# Nanobody mutations against a DUF779 domain-containing protein

The target is a DUF779 domain-containing protein from Microbacterium esteraromaticum.

Target sequence: MPAQQRPVGTRLTRTERQLMELLCSGTDAQSAIAREQLMQAQWGGYPHAECECFLLTFAGRAGLAPIDHDGGPFAMVEVSAHSETLGFIELWVVDGYLHSVDYMPFGDDHVQIPTRETHELTFAGRG

Starting nanobody binder, numbered sequentially along the chain: QVQLQESGGGLVQAGGSLRLSCAASGRTDQDYSAGWFRQAPGTEREFVAAILEYFDNIYYADSVKGRFTISIDKAKNTVYLQMNSLKPEDTAVYYCAAIMRPKDKRPKTYWGQGTQVTVSS

This is the structural model for those sequences.
Amino acid sequence: MPAQQRPVGTRLTRTERQLMELLCSGTDAQSAIAREQLMQAQWGGYPHAECECFLLTFAGRAGLAPIDHDGGPFAMVEVSAHSETLGFIELWVVDGYLHSVDYMPFGDDHVQIPTRETHELTFAGRG
Amino acid sequence: QVQLQESGGGLVQAGGSLRLSCAASGRTDQDYSAGWFRQAPGTEREFVAAILEYFDNIYYADSVKGRFTISIDKAKNTVYLQMNSLKPEDTAVYYCAAIMRPKDKRPKTYWGQGTQVTVSS
Repeated sequence: MPAQQRPVGTRLTRTERQLMELLCSGTDAQSAIAREQLMQAQWGGYPHAECECFLLTFAGRAGLAPIDHDGGPFAMVEVSAHSETLGFIELWVVDGYLHSVDYMPFGDDHVQIPTRETHELTFAGRG
Repeated sequence: QVQLQESGGGLVQAGGSLRLSCAASGRTDQDYSAGWFRQAPGTEREFVAAILEYFDNIYYADSVKGRFTISIDKAKNTVYLQMNSLKPEDTAVYYCAAIMRPKDKRPKTYWGQGTQVTVSS
């Protein structure tokens, strides 16, 4: 229950930050902008009662360049175990800013987002 | 509301082929990611194949790699699963799934009702 008791605007957890770092790991210019935004990003809540997918928020956006991205997720991470793909984690950008992280399992819904301690997470691309 | 309808199942001899179709209808105002899953009696539903909308990424379960091919015809909003070299252990109800993200909303998975595939030895 600690994750659902956090106030909006607190720091990302270590596992949330590690996941964001992987999602923002592209070598392109927009990924570099995303990494600058990530330095200021805060935890924005769990939008679902049944999922630890999370929102990102900012106390202020001053000095943060917007990301130029449209049409689908900004980046994706593949989730696998024993060479089997189990699903994908998507990073979304809205109005130029980091917005949300969603886990998309191939199968039933989930409660927890996979971590590198439980699964193999591999950068799957930038949109 | 989005509706998915599978078709193309049936009875086939081992070594044979089938092509499953999954037509999406309703409010399908965006491209989507899609997948195929299957469930044999007394087992949990298992992943078969997926095709992602944006990155053209295609994934297969190890048990079907090299035998099955997933594809999508975006103009028809239809996802296909070409199944070749079928084996009796491929016998299952096959389900289509579509993952859609309406603008400014979280993604949602929609499921079809399933189509039976039976592979006889």

All structures and all changes in binding described here are computed, not measured.

## Trial 1

Binder Arg101, in CDR3, rests against target Trp92 and forms a salt bridge with Asp102. Does R101F weaken or strengthen predicted binding?

Result: It weakens it. The variant cannot be placed reliably. Phenylalanine cannot form the salt bridge, which may matter in this design.

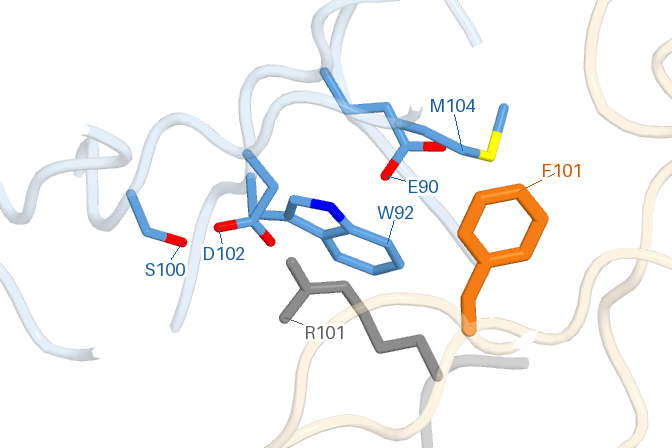
R101F near target Trp92 and Asp102, with the old side chain gray, the new one orange and target residues blue. Only one of the repeated predictions is pictured each time, with dashes for its possible hydrogen bonds; the text counts only contacts that most of the models share.

## Trial 2

Binder Tyr59, in CDR2, lies against target Glu78 and Phe88. True or false: Y59G strengthens predicted binding.

Result: False; it gets weaker. The pose is uncertain, but glycine presumably leaves the surface under the ring uncovered.

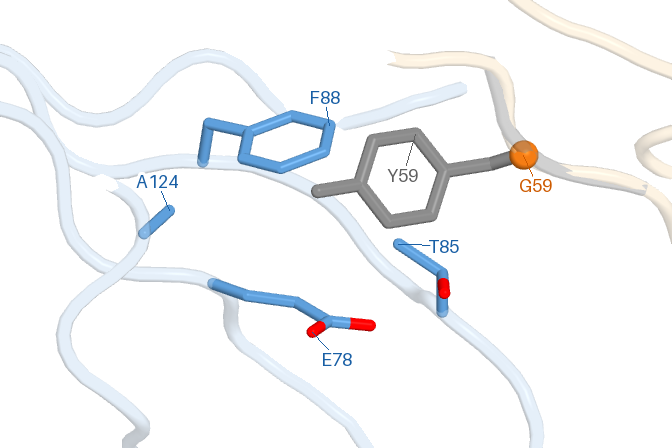
Y59G, laid onto the earlier pose, near target Glu78 and Phe88.

## Trial 3

Estimate whether R101L, replacing the binder arginine beside target Trp92 and Asp102, improves, impairs or maintains binding.

Result: It is predicted to impair binding, with no dependable pose. Aliphatic bulk apparently cannot stand in for the charge either.

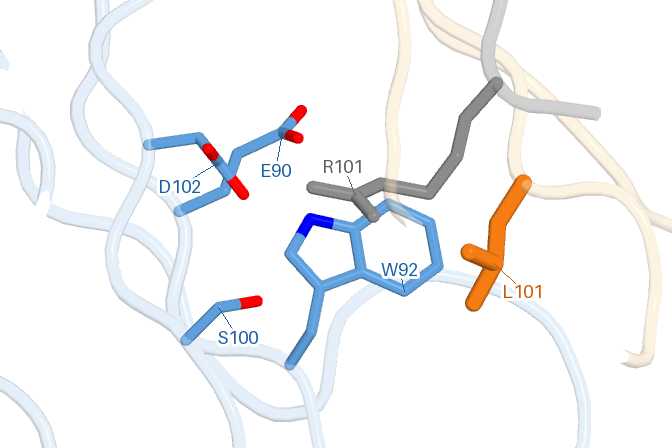
R101L near target Trp92 and Asp102.

## Trial 4

Binder Tyr54, in CDR2, touches the target loop at Gly72 and Pro73. What would you expect Y54H to do to binding, if anything?

Result: Probably nothing, by the prediction. A smaller ring may suffice, though the pose is unresolved. The starting design remains the running best.

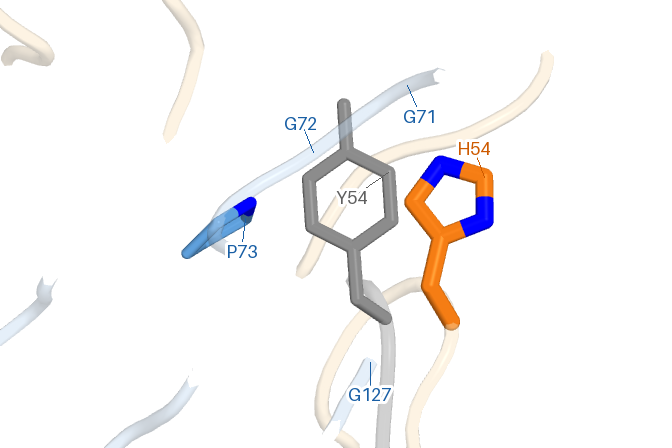
Y54H near target Gly72 and Pro73.

## Trial 5

R101G removes the binder side chain that meets target Trp92 and Asp102. Does it weaken or strengthen predicted binding?

Result: It weakens it. No trustworthy pose emerges; the lost salt bridge and a looser CDR3 are both possible causes.

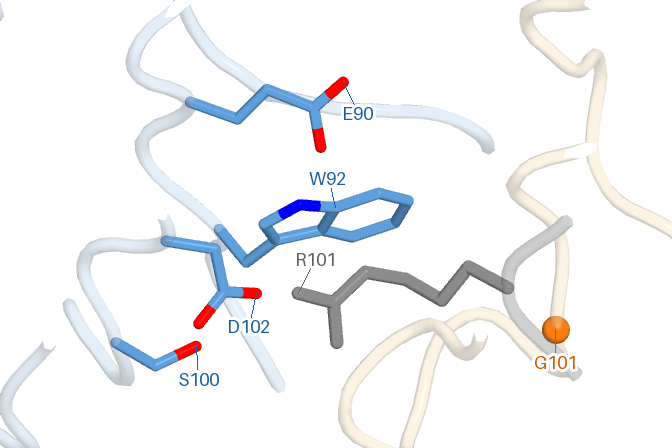
R101G near target Trp92 and Asp102.

## Trial 6

Binder Phe55, in CDR2, covers target Ala75, Met76 and Gly125 through Gly127. True or false: F55S strengthens predicted binding.

Result: False; it gets weaker. The placement is uncertain, but small, polar serine probably cannot cover this broad patch.

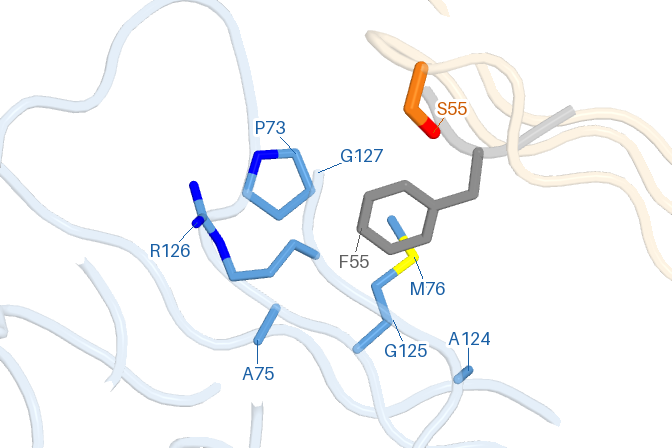
F55S near target Ala75, Met76 and Gly125 through Gly127.

## Trial 7

Binder Leu52, in CDR2, contacts target Met76 and Phe88. In CDR3, binder Asp104 has no consistent partner and Arg106 touches target His48. Estimate whether L52V + D104N + R106S improves, impairs or maintains binding.

Result: It likely maintains predicted binding and is not kept. Val52 retains both contacts, while Asn104 and Ser106 make no lasting ones. The contact with target His48 appears dispensable.

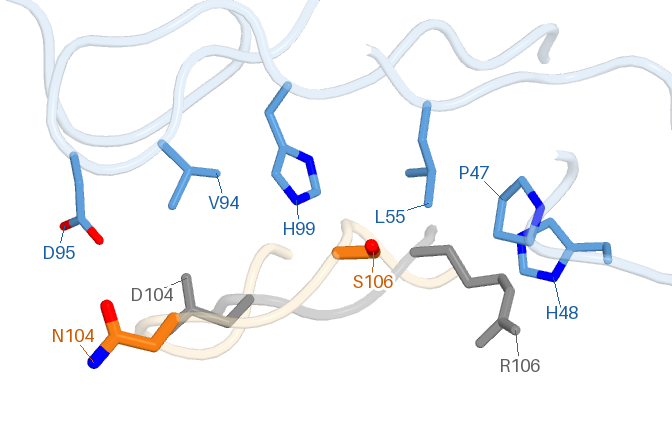
R106S and D104N, with target His48, Val94 and His99.

## Trial 8

Binder Phe55 spans target Ala75, Met76 and the C-terminal residues. What would you expect F55E to do to binding, if anything?

Result: Probably weaken it, and the model finds no convincing pose. Although target Arg126 is nearby, the patch seems to prefer a nonpolar ring to a carboxylate.

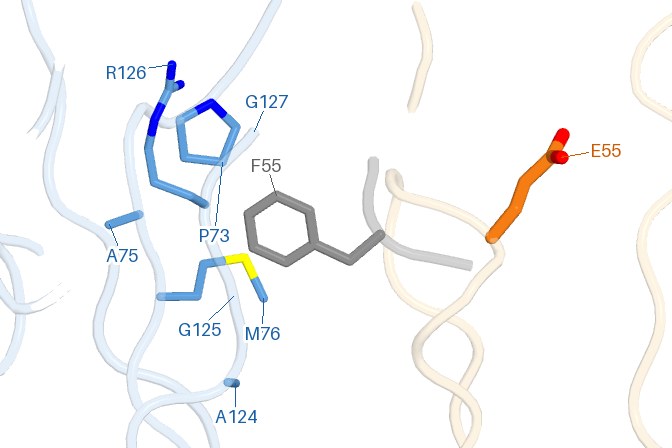
F55E, laid onto the earlier pose, near target Met76 and Arg126.

## Trial 9

R101A leaves a methyl group where the binder's arginine meets target Trp92 and Asp102. Does it weaken or strengthen predicted binding?

Result: It weakens it, again without a reliable pose. Aromatic, aliphatic and tiny replacements all fare worse, suggesting that the starting design relies on this arginine.

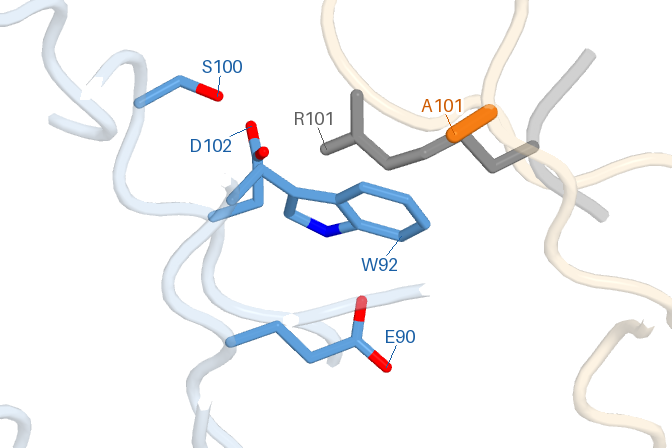
R101A near target Trp92 and Asp102.

## Trial 10

Binder Leu52 sits against target Met76 and Phe88. True or false: L52A strengthens predicted binding.

Result: True; it improves greatly, and L52A becomes the running best. Ala52 keeps both contacts. Binder Ser33 now reaches target Phe88 and binder Phe47 reaches target Glu84, although binder Asp31 approaches the like-charged target Glu90. Trimming leucine to a methyl group may let the surfaces settle closer together.

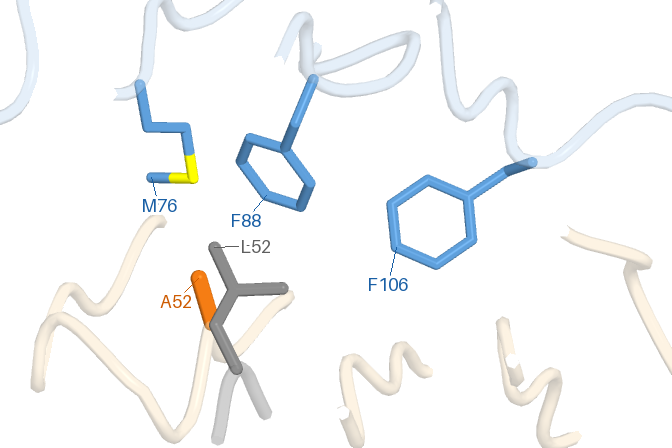
L52A near target Met76 and Phe88.

## Trial 11

Binder Lys103, in CDR3, has no persistent target contact in the running best. Estimate whether K103A improves, impairs or maintains binding.

Result: It likely maintains predicted binding and is not kept. Alanine also stays clear of the target, so little seems to change.

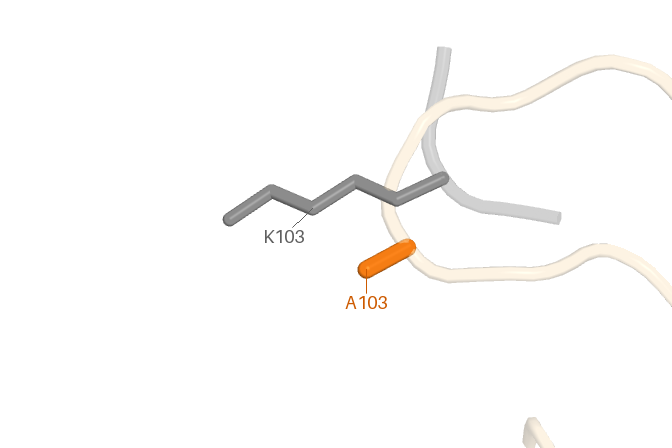
K103A, with no target residue close enough to draw.

## Trial 12

Binder Asn57, in CDR2, touches target Ala124 and hydrogen-bonds to its backbone. What would you expect N57K to do to binding, if anything?

Result: Probably weaken it, according to the model. Lys57 instead meets target Met76 and forms a salt bridge with Glu78. The pose shifts, pulling binder Phe47 from target Glu84 and Thr85 toward Phe106. New hydrogen bonds join binder Ser33 and Tyr59 to target Glu90 and Glu78, respectively, but these gains apparently do not offset the losses.

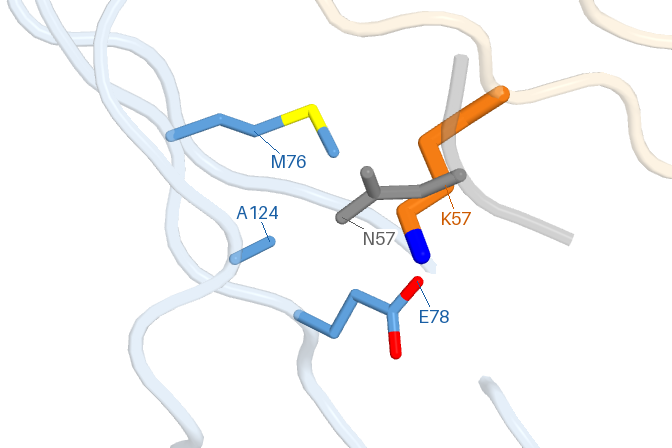
N57K near target Met76, Glu78 and Ala124.

## Trial 13

Binder Ser33, in CDR1, touches target Phe88, and binder Ala52 touches target Met76 and Phe88. Binder Tyr54 hydrogen-bonds to the backbone of target Gly72 and contacts Pro73 and Gly127. Does S33D + A52T + Y54R weaken or strengthen predicted binding?

Result: It weakens it greatly. Asp33 places a negative charge beside target Glu90, Thr52 adds bulk against the same partners, and Arg54 loses the hydrogen bond and target Gly127. Any of these could outweigh a new salt bridge from binder Arg106 to target Asp109.

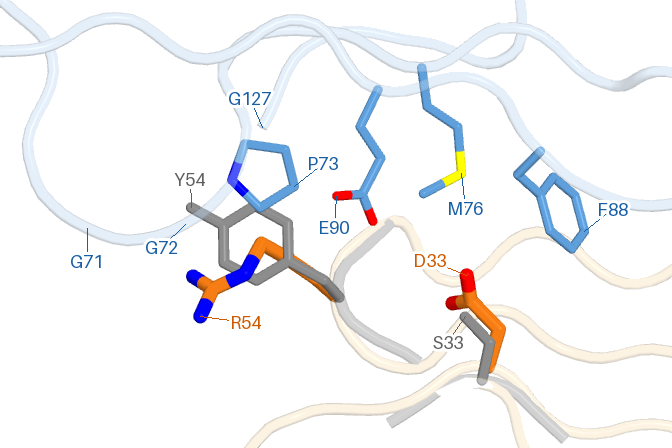
Y54R and S33D, with target Gly72, Pro73, Phe88 and Glu90.

## Trial 14

Binder Gly35, in CDR1, grazes target Phe106; binder Tyr59 contacts target Glu78 and Phe88; binder Arg106 contacts target His48. True or false: G35A + Y59Q + R106V strengthens predicted binding.

Result: False; it gets weaker. Ala35 meets target Phe106 more fully, but Gln59 loses Phe88 and Val106 only brushes His48. Losing the ring is a plausible cause, consistent with Y59G, though it is not isolated here.

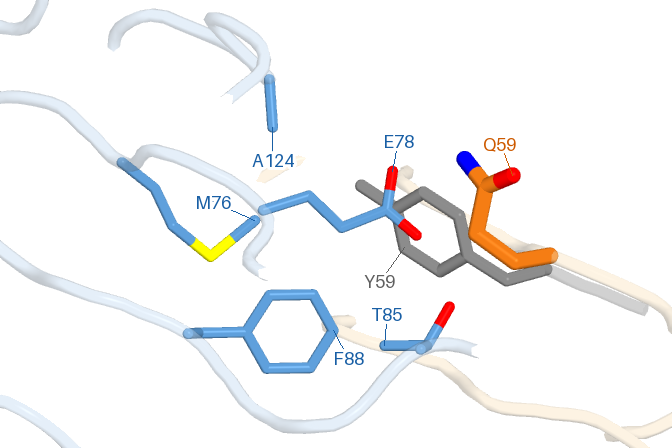
Y59Q near target Glu78 and Phe88.

## Trial 15

Binder Gly35 skims target Phe106, binder Asn57 hydrogen-bonds to target Ala124, and binder Tyr59 covers target Glu78 and Phe88. Estimate whether G35T + N57H + Y59F improves, impairs or maintains binding.

Result: It likely impairs predicted binding. Thr35 presses against target Phe106, Phe59 adds Thr85 and Phe106, and His57 trades Ala124 for Met76. Binder Ile99 loses target Phe106. The missing hydrogen bond or crowding at position 35 may contribute, but the mutations cannot be separated.

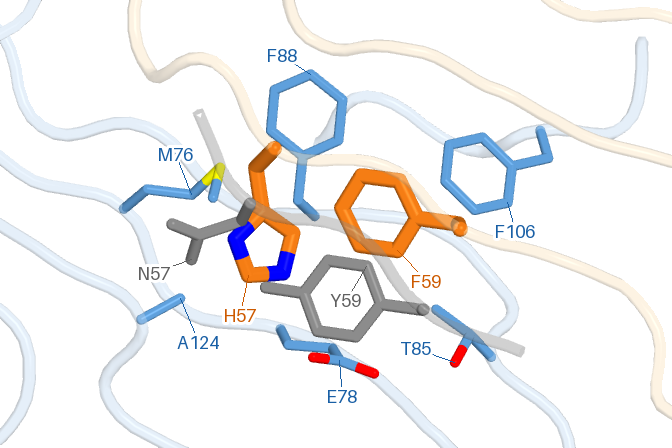
Y59F and N57H, with target Met76, Glu78, Phe88 and Ala124.

## Trial 16

Binder Tyr54 contacts target Gly72, Pro73 and Gly127. Binder Arg101 touches target Trp92 and forms salt bridges with Glu90 and Asp102, while binder Arg106 touches target His48. What would you expect Y54F + R101G + R106G to do to binding, if anything?

Result: Probably strengthen it, by the prediction, and all three mutations join L52A in the running best. Phe54 keeps target Pro73 and Gly127 but loses the hydrogen bond to Gly72. Both glycines only skim the target around Trp92, and Arg101's salt bridges disappear.

The pose shifts: binder Ser33 hydrogen-bonds to target Glu90, binder Phe37 reaches target Met104, and binder Asp31 leaves target Glu90, although binder Glu44 nears the like-charged target Asp108. Removing long side chains may permit a better fit. No single mutation earns the credit, and since R101G alone fares worse in the starting design, its effect seems to depend on context.

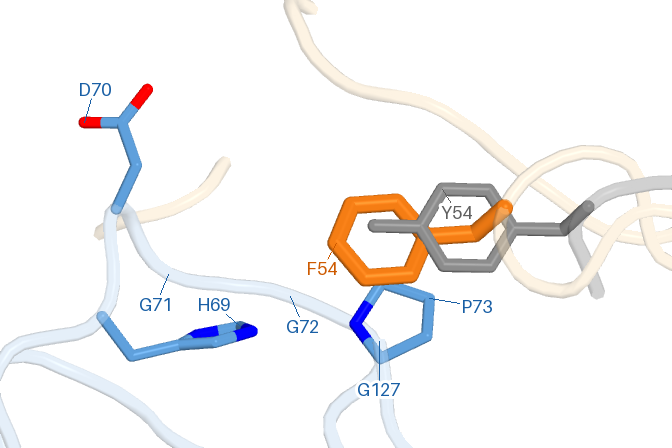
Y54F near target Gly72, Pro73 and Gly127.

## Trial 17

Binder Asp31, in CDR1, brushes target Pro73 and Trp92, and binder Phe54 contacts target Pro73 and Gly127. Binder Phe55 now covers target Pro73 through Met76, Glu90 and Gly125 through Gly127. Does D31Q + F54L + F55R weaken or strengthen predicted binding?

Result: It weakens it greatly. Gln31 makes no lasting contact, Leu54 spreads onto target Phe74 through Met76, and Arg55 retains only Gly125. Losing Phe55's broad coverage is the likeliest cause, given F55S and F55E, though the other mutations may contribute.

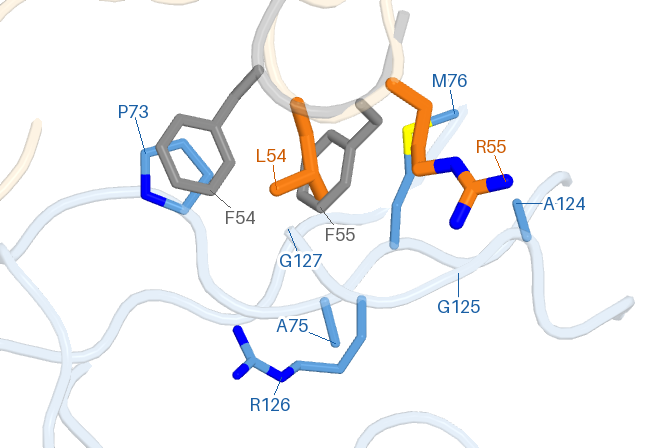
F55R and F54L near target Pro73, Met76 and Gly125.

## Trial 18

Binder Pro107, in CDR3, rests against target Trp92. True or false: P107I strengthens predicted binding.

Result: False; it gets much weaker. Ile107 keeps target Trp92 and adds Asp102, but binder Lys103 loses the salt bridge to target Asp70 that it makes in the running best. Binder Phe55 also loses target Glu90. Proline's rigid backbone may hold this glycine-containing loop in shape.

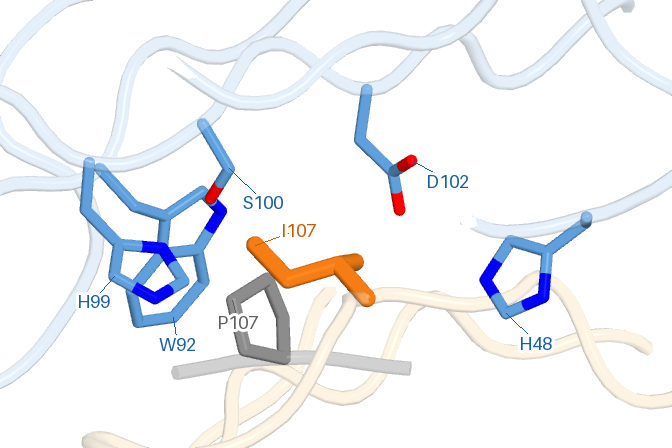
P107I near target Trp92 and Asp102.

## What the predictions favor

The best design carries L52A + Y54F + R101G + R106G. Its predicted binding is far better than the start's, and its modelled interface is moderately confident.

Final sequence: QVQLQESGGGLVQAGGSLRLSCAASGRTDQDYSAGWFRQAPGTEREFVAAIAEFFDNIYYADSVKGRFTISIDKAKNTVYLQMNSLKPEDTAVYYCAAIMGPKDKGPKTYWGQGTQVTVSS

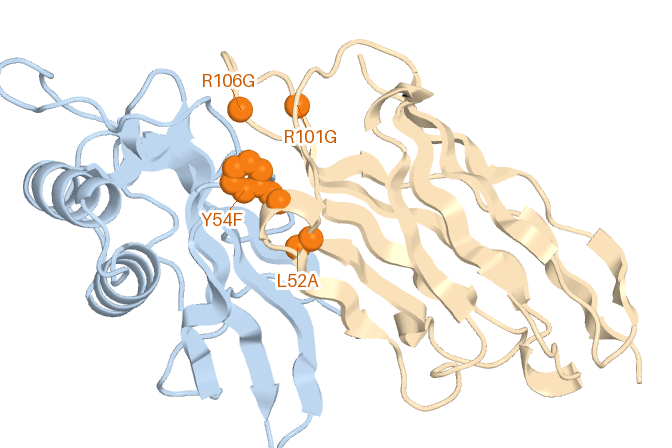
The final complex, with the target pale blue, the binder pale orange and side chains that differ from the start as orange spheres.

The predictions favor aromatic rings in CDR2: binder Phe55 across target Ala75, Met76 and the C-terminus, Tyr59 over target Glu78 and Phe88, and, less strictly, Phe54 against target Pro73. They favor a small alanine at binder position 52, beside target Phe88. Binder Phe37, Phe47, Ala50 and Ile99 supply nonpolar cover for target Met104 and Phe106, though they are never mutated here.

Binder Ser33 offers a neutral hydrogen-bonding partner to target Glu90, and asparagine fares better than lysine at binder position 57. In CDR3, the predictions favor Pro107 against target Trp92, with glycines at 101 and 106 supported only alongside L52A and Y54F.

They disfavor small polar or charged residues at binder position 55, losing the ring at 59, replacing Pro107, and removing Arg101 alone from the starting design. An acidic residue facing target Glu90 also looks unwise, although it is tested only in combination.